Changing a minibinder against a phage ABA sandwich domain-containing protein

The target was a bacterial phage ABA sandwich domain-containing protein.

Target sequence: MQEKIKVLYDEWQRGGGLRTRDRLVATALGGEVVEAGGAPRVRWHHEGLVPEEELPTYTTNLNDAARAMDQAWEGVEEAAPVRILCQRDPNHPRQRGDCLVEWWPDEENHVATPRFASEAEGRAFAAFAFARLKRQA

Starting binder: SLREARRRLRERAAKVIKKFEDDPDVESYTTRFSDRYRRSDGRWYRLTNTVTLWRDENGRIQWLEEYKARRIGAGQ

Backbone model:
Amino acid sequence: MQEKIKVLYDEWQRGGGLRTRDRLVATALGGEVVEAGGAPRVRWHHEGLVPEEELPTYTTNLNDAARAMDQAWEGVEEAAPVRILCQRDPNHPRQRGDCLVEWWPDEENHVATPRFASEAEGRAFAAFAFARLKRQA
Amino acid sequence: SLREARRRLRERAAKVIKKFEDDPDVESYTTRFSDRYRRSDGRWYRLTNTVTLWRDENGRIQWLEEYKARRIGAGQ
């Protein structure tokens, strides 16, 4: 299981830019990214409804990143915990702090993301990884 | 909704984290927040965020948020 996190992290890093990573998040969550020559948009297909929005800035906006995590975990019925470990250096108060996210795909497996220097990116990667692993199941 | 419940719990956690940051005499602190939400299956769930805060040996502020969801009234 942790080997799969490393593969997903390599994919995340390969994109090179934060907007490419935002696209990875949207796609993993089931969104259809539309590249119409302007700003990218996302279509969400749900039982005959197709709401559309501008591609969220998951990797840089904490509210968008938290929303992505909420979407990724929405269908989880079991009480397995999701842990978000963060820190902040008081000598650099303008930083949002860094973070990693850990969860248990089942009773016998534990996974953790790498530590990200941005809480938004850490949460965004966790949403991406969880959604991708859920689809493989 | 889960999105709203998680937002409310995150906002409460942010306030506690700031209070902890502003009070250097407190070495560690643990608190718990919970809220209810309704899933698309029509059933009620309770979302809990357990927040643990501490200072490490370098003076950095650490915190752990542990989210857990549980169905209310399961088995009926």
């Amino acid at each position: 299981m942790q080997e799969k996190i490393k593969v997903l992290y390599d994919e995340w890093q390969r994109g090179g830019g934060l907007r490419t990573r935002d696209r990875l998040v949207a796609t993993a969550l089931g969104g259809e990214v539309v590249e119409a020559g302007g700003a990218p948009r996302v279509r969400w297909h749900h039982e005959g409804l197709v709401p559309e929005e501008e591609l969220p800035t998951y990797t840089t906006n904490l509210n968008d990143a938290a929303r992505a995590m909420d979407q990724a975990w929405e269908g989880v019925e079991e009480a397995a915990p999701v842990r978000i470990l963060c820190q902040r250096d008081p000598n650099h108060p303008r930083q949002r702090g860094d973070c990693l996210v850990e969860w248990w795909p089942d009773e016998e497996n534990h996974v953790a993301t790498p530590r990200f220097a941005s809480e938004a990116e850490g949460r965004a990667f966790a949403a991406f990884a969880f959604a991708r692993l859920k689809r493989q199941a | 909704s889960l999105r709203e419940a998680r937002r409310r719990l995150r906002e409460r956690a942010a306030k506690v984290i700031k209070k902890f940051e502003d009070d250097p005499d407190v070495e560690s602190y643990t608190t718990r927040f919970s809220d209810r939400y309704r899933r698309s299956d029509g059933r009620w769930y309770r979302l809990t965020n357990t927040v643990t805060l501490w200072r490490d040996e370098n003076g950095r502020i650490q915190w752990l948020e542990e989210y857990k969801a549980r169905r209310i009234g399961a088995g009926q």

All structures and outcomes here came from computation, and none was measured by experiment.

Step 1. When Arg60Gly was applied to the binder, predicted binding stayed flat. Arg60, on the binder's third strand, had only grazed target residues Gln87 to Pro90, and glycine still brushed Arg88 and Pro90. The arginine apparently contributed little. The starting binder remained the working design.

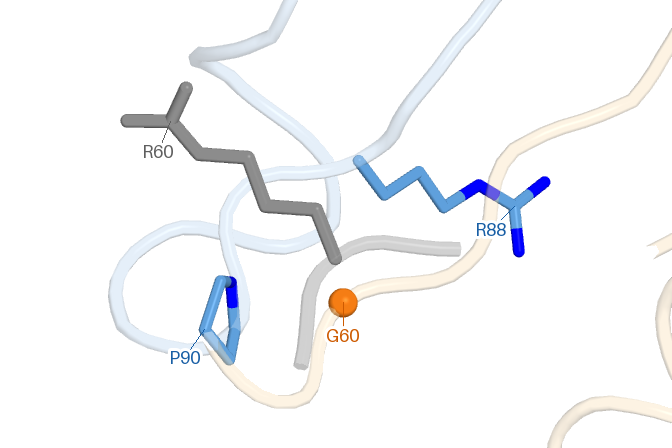
Arg60Gly near target Arg88 and Pro90, with the old binder laid onto the new pose, the old side chain gray, the new residue orange and target residues blue. These views use one predicted model apiece and draw its polar contacts as dashes; some don't hold up in repeat predictions, and the text doesn't count them.

Step 2. With Arg6Leu and Gln62Glu, the binder was predicted to bind more weakly than the working design. Arg6, on the first helix, had formed a salt bridge with target Asp70, and Gln62, on the third strand, had hydrogen-bonded to target Gln87. The variant could not be placed reliably on the target, and either change might have been responsible. Both were dropped.

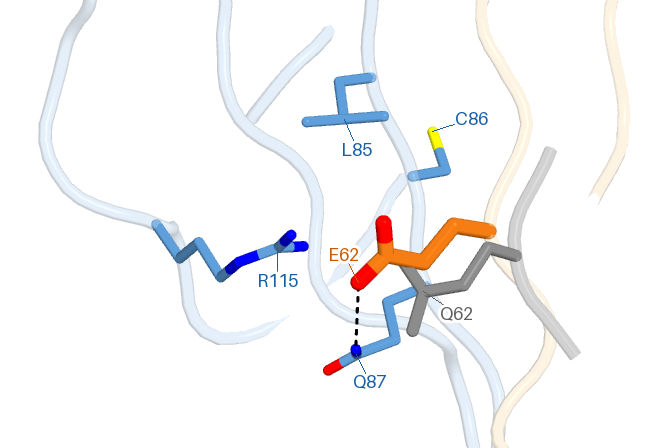
Gln62Glu with target Leu85, Cys86, Gln87 and Arg115.

Step 3. Once Arg60Asn and Glu66Gln were made, binding was expected to be poorer. Glu66, on the third strand, had lain against target Pro81 and paired with Arg83. The new pose was uncertain, but since position 60 had tolerated glycine, the lost negative charge was the likelier cause. Neither change was kept.

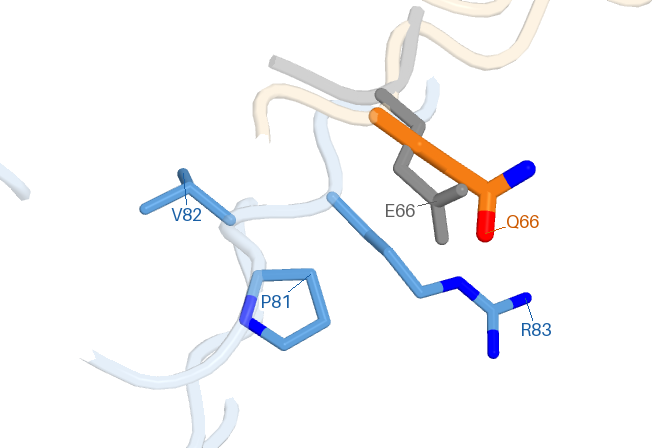
Glu66Gln with target Pro81, Val82 and Arg83.

Step 4. The next change was Glu65Val, and the computed outcome was a decline. Binder Glu65 had made a backbone hydrogen bond with target Ile84 and a salt bridge with Arg123, while sitting near the like charge of Glu119. No dependable pose emerged. Valine suits strands, so the loss of the salt bridge probably mattered, and Glu65 stayed.

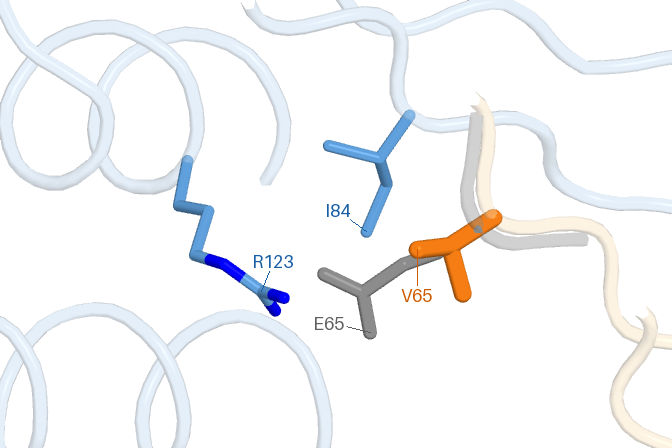
Glu65Val with target Ile84 and Arg123.

Step 5. After Arg60Glu and Leu64Gln, the binder was predicted to hold on more loosely. Leu64, on the third strand, had rested against target Arg83 and Leu85. A polar amide may suit that greasy contact poorly, but the pose was unresolved and the new charge at 60 could also have hurt. The pair was discarded.

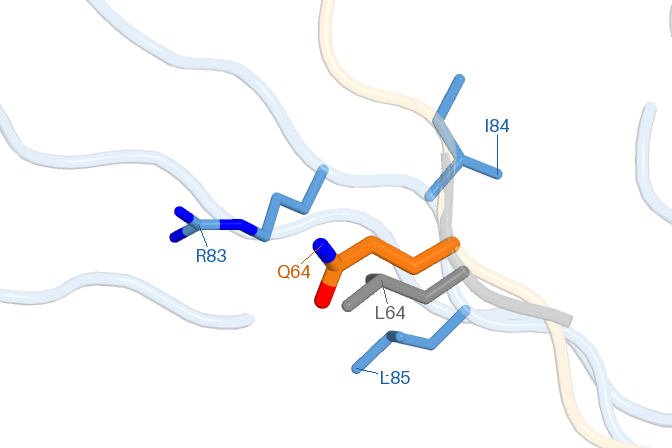
Leu64Gln with target Arg83, Ile84 and Leu85.

Step 6. For Arg60Phe with Trp63Thr, the predicted outlook was positive. Where arginine had hardly made contact, Phe60 settled against target Gln87 and Asp89, and binder Ile61 reached Pro90. Thr63 gave up tryptophan's packing on target Cys86, Gln87 and Arg88 but kept the backbone hydrogen bond to Cys86. The ring's flat surface or threonine's liking for strands could have helped. Both entered the working design.

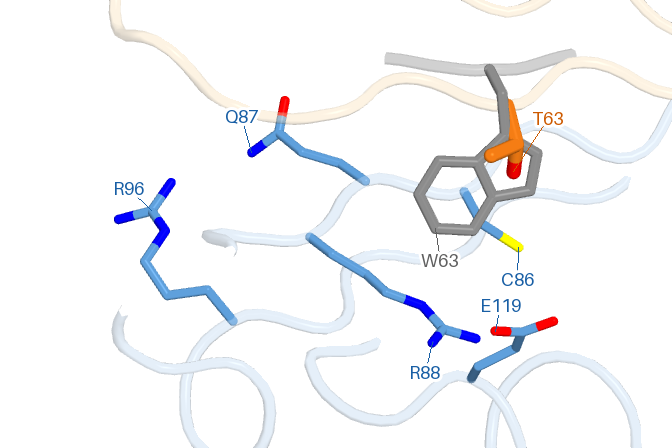
Trp63Thr with target Cys86, Gln87, Arg88, Arg96 and Glu119.

Step 7. When Leu64Val and Tyr67Phe were applied, predicted binding went down sharply. Binder Leu64 had covered target Arg83 and Leu85, while Tyr67 had bonded backbone to backbone with Val82 and leaned on Ile84. Shortening one side chain and removing a hydroxyl from the other left no trustworthy pose, so the cause stayed unclear. Both were dropped.

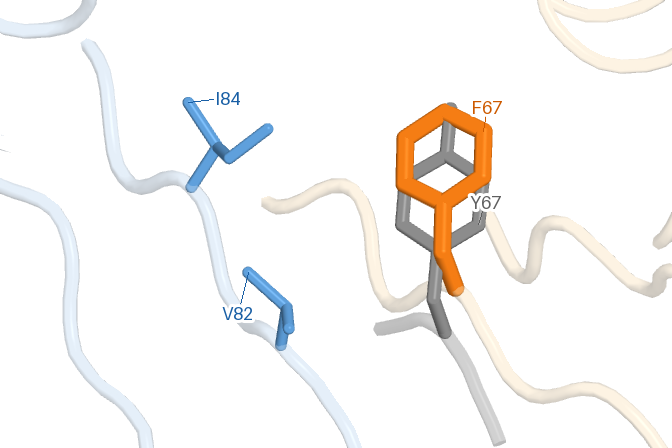
Tyr67Phe with target Val82 and Ile84.

Step 8. With Arg39Ala, the binder was predicted to bind more strongly. On the first strand, arginine and alanine alike touched Glu77 in a target loop. What differed was the neighbors: binder Tyr37 now hydrogen-bonded to the backbone of Glu77, and Tyr45 pressed against that residue. The small side chain seemingly let the loop sit closer. Ala39 was carried forward.

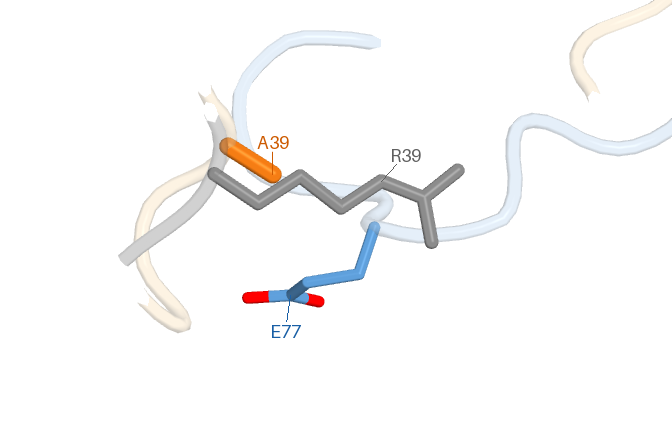
Arg39Ala with target Glu77.

Step 9. Once Glu66Arg was made, binding was expected to be much poorer. Both side chains lay against target Arg83, but the new one put two positive charges together, a plausible source of repulsion. Binder Lys68 also lost touch with target Pro81, and a new hydrogen bond from Thr63 to the backbone of target Cys86 did not compensate. Glu66 stayed.

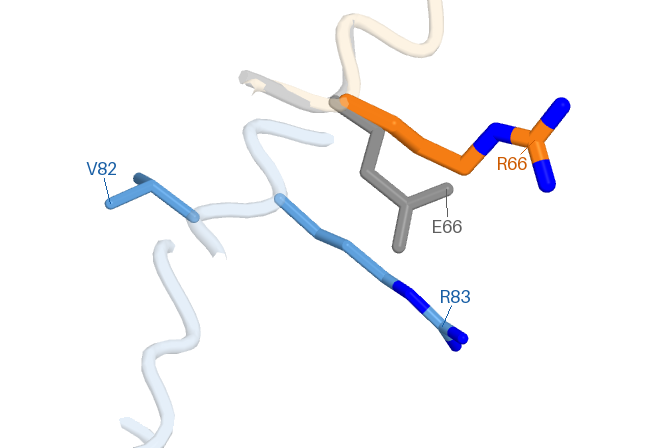
Glu66Arg with target Val82 and Arg83.

Step 10. The change was Ala39Lys, and the computed outcome was a decline. Lysine made its own hydrogen bond to the backbone of target Glu77, but binder Tyr37 and Tyr45 lost their contacts there. Farther off, binder Glu65 came near the like charge of target Glu119. A long side chain appeared to crowd out better partners, even with a complementary charge. Alanine was retained.

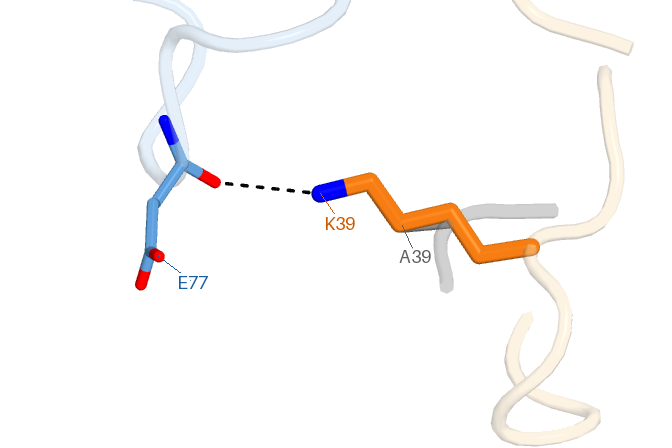
Ala39Lys with target Glu77.

Step 11. After Asp41Ser, the binder was predicted to hold on more tightly. Asp41, in a binder loop, had put one acid against another, target Glu77. Serine hydrogen-bonded to Glu77 instead, and binder Arg43 gained a salt bridge with it, which suggested that a repulsion had been relieved. On the first helix, Leu2 also met target Trp73, and Arg3 met Gln71. Ser41 joined the working design.

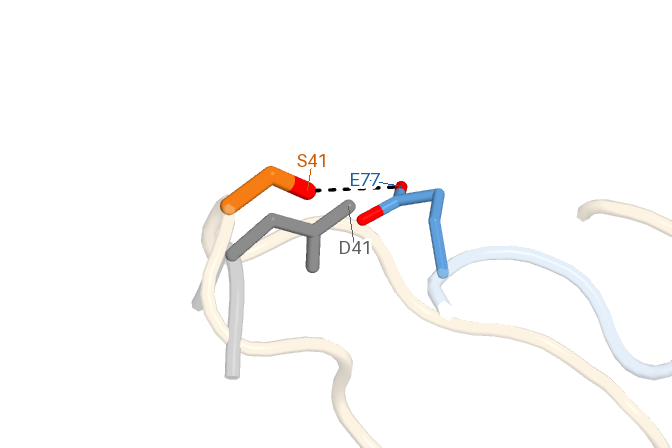
Asp41Ser with target Glu77.

Step 12. For Arg6Phe with Gly59Ser, the predicted outlook was positive. Phe6 gave up the salt bridge to target Asp70, but kept touching Asp70 and Trp73 and added Met69. Binder Leu2 reached target Val76, and Arg7 reached Asp70. Position 59 only skimmed target Pro90 before and after. An aromatic ring between methionine and tryptophan was the likelier source of the gain, though it was never tested alone. Both changes were kept.

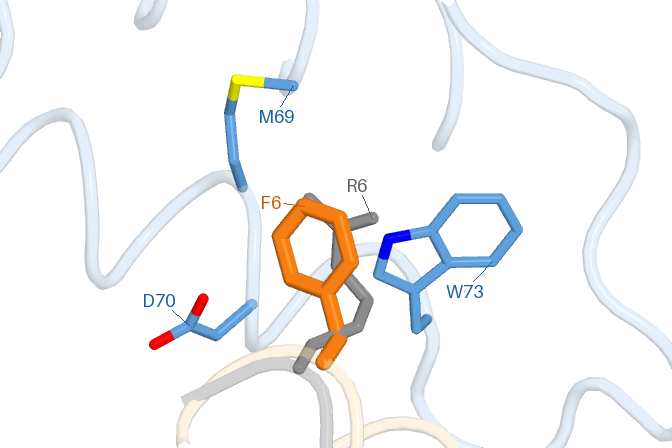
Arg6Phe with target Met69, Asp70 and Trp73.

Step 13. When Ala39Asn and Leu64Tyr were applied, predicted binding went down steeply. Each enlarged a binder side chain, one facing target Glu77 and the other Arg83 and Leu85. Crowding at either site was conceivable, but there was no reliable pose to show it. Neither was adopted.

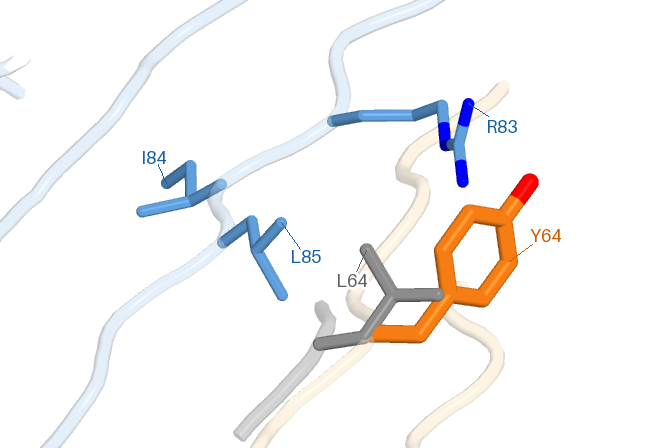
Leu64Tyr near target Arg83, Ile84 and Leu85, with the variant laid onto the earlier design's pose.

Step 14. With Ala39Lys, now on the design carrying Phe6, Ser41 and Ser59, the binder was predicted to bind far more weakly. Alanine had fitted against target Glu77, whereas the lysine variant found no convincing placement. With binder Ser41 and Arg43 also engaging Glu77, there may have been even less room than before. Ala39 stayed.

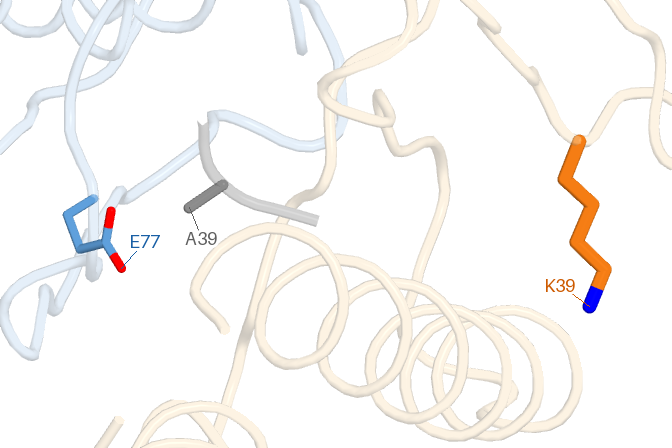
Ala39Lys near target Glu77, with the variant laid onto the earlier design's pose.

Step 15. Once Ile17Gln and Ile61Leu were made, binding was expected to be much poorer. Ile17, on the first helix, had scarcely reached target Arg88, while Ile61 had paired its backbone with Arg88 and rested on Pro90. These contacts did not explain so large a loss, and the new pose was uncertain. Both isoleucines were retained.

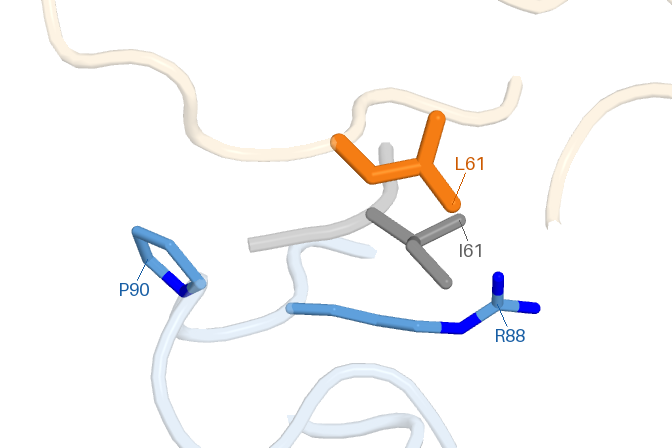
Ile61Leu with target Arg88 and Pro90.

Step 16. The changes were Glu21Asp and Ala39Gln, and the computed outcome was a large decline. Asp21, on the first helix, preserved the salt bridge to target Arg88, which binder Ile61 and Thr63 also engaged in new ways. Gln39 hydrogen-bonded to the backbone of target Glu77, but binder Ser41, Arg43 and Tyr45 all lost their bonds to that residue. This echoed the lysine result and pointed toward position 39, without isolating it. Both were dropped.

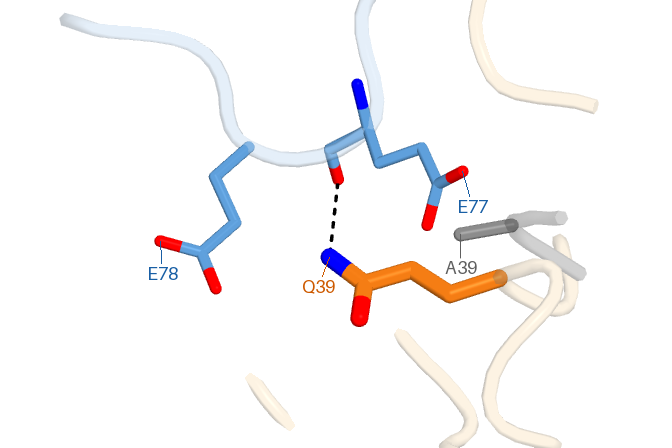
Ala39Gln with target Glu77 and Glu78.

Step 17. After Arg3Glu, the binder was predicted to hold on about as tightly as the working design. On the first helix, a salt bridge with target Glu74 became a meeting of like charges. Glu3 still touched target Asp70 and Gln71, however, and added packing on Trp73 and Glu74, which perhaps offset the cost. Arg3 stayed.

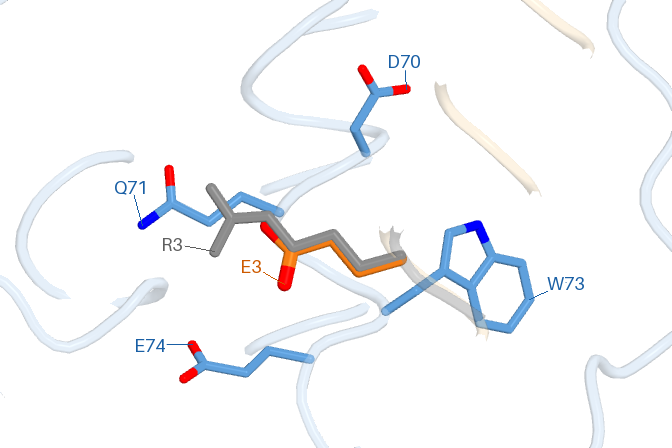
Arg3Glu with target Asp70, Gln71, Trp73 and Glu74.

The best design overall came from step 12 and carried Arg6Phe, Arg39Ala, Asp41Ser, Gly59Ser, Arg60Phe and Trp63Thr. It was predicted to bind far better than the start, with a confidently modelled interface.

Final binder: SLREAFRRLRERAAKVIKKFEDDPDVESYTTRFSDRYRASSGRWYRLTNTVTLWRDENSFIQTLEEYKARRIGAGQ

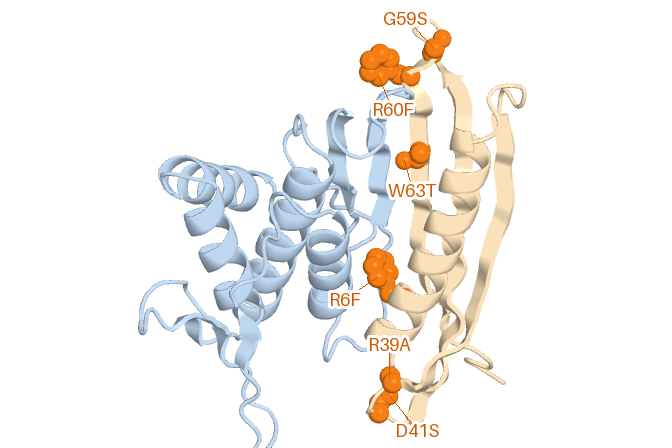
The final complex, with the target pale blue, the binder pale orange and side chains that differ from the start as orange spheres.

So what did this target want? First, the predictions favored a binder strand paired with target Val82 to Arg88, through the backbones of binder residues 61, 63, 65 and 67. Along it, they favored acids at 65 and 66 for target Arg123 and Arg83, with binder Glu21 meeting Arg88 nearby. Phe60 and Thr63 were preferred as a pair. Leucine seemed best left at 64, although its replacements all came with other changes.

Second, they favored surrounding target Glu77 with hydrogen-bond donors and a positive charge, supplied by binder Tyr37, Ser41, Arg43 and Tyr45, with a small alanine at 39 making room. Third, they favored hydrophobic side chains on the binder's first helix, Leu2 and Phe6, against target Met69, Trp73 and Val76, with Arg10 pairing with target Asp70.

The things to avoid, by these predictions, were a long side chain at binder position 39, an acid at 41, a positive charge at 66 and the loss of the acid at 65.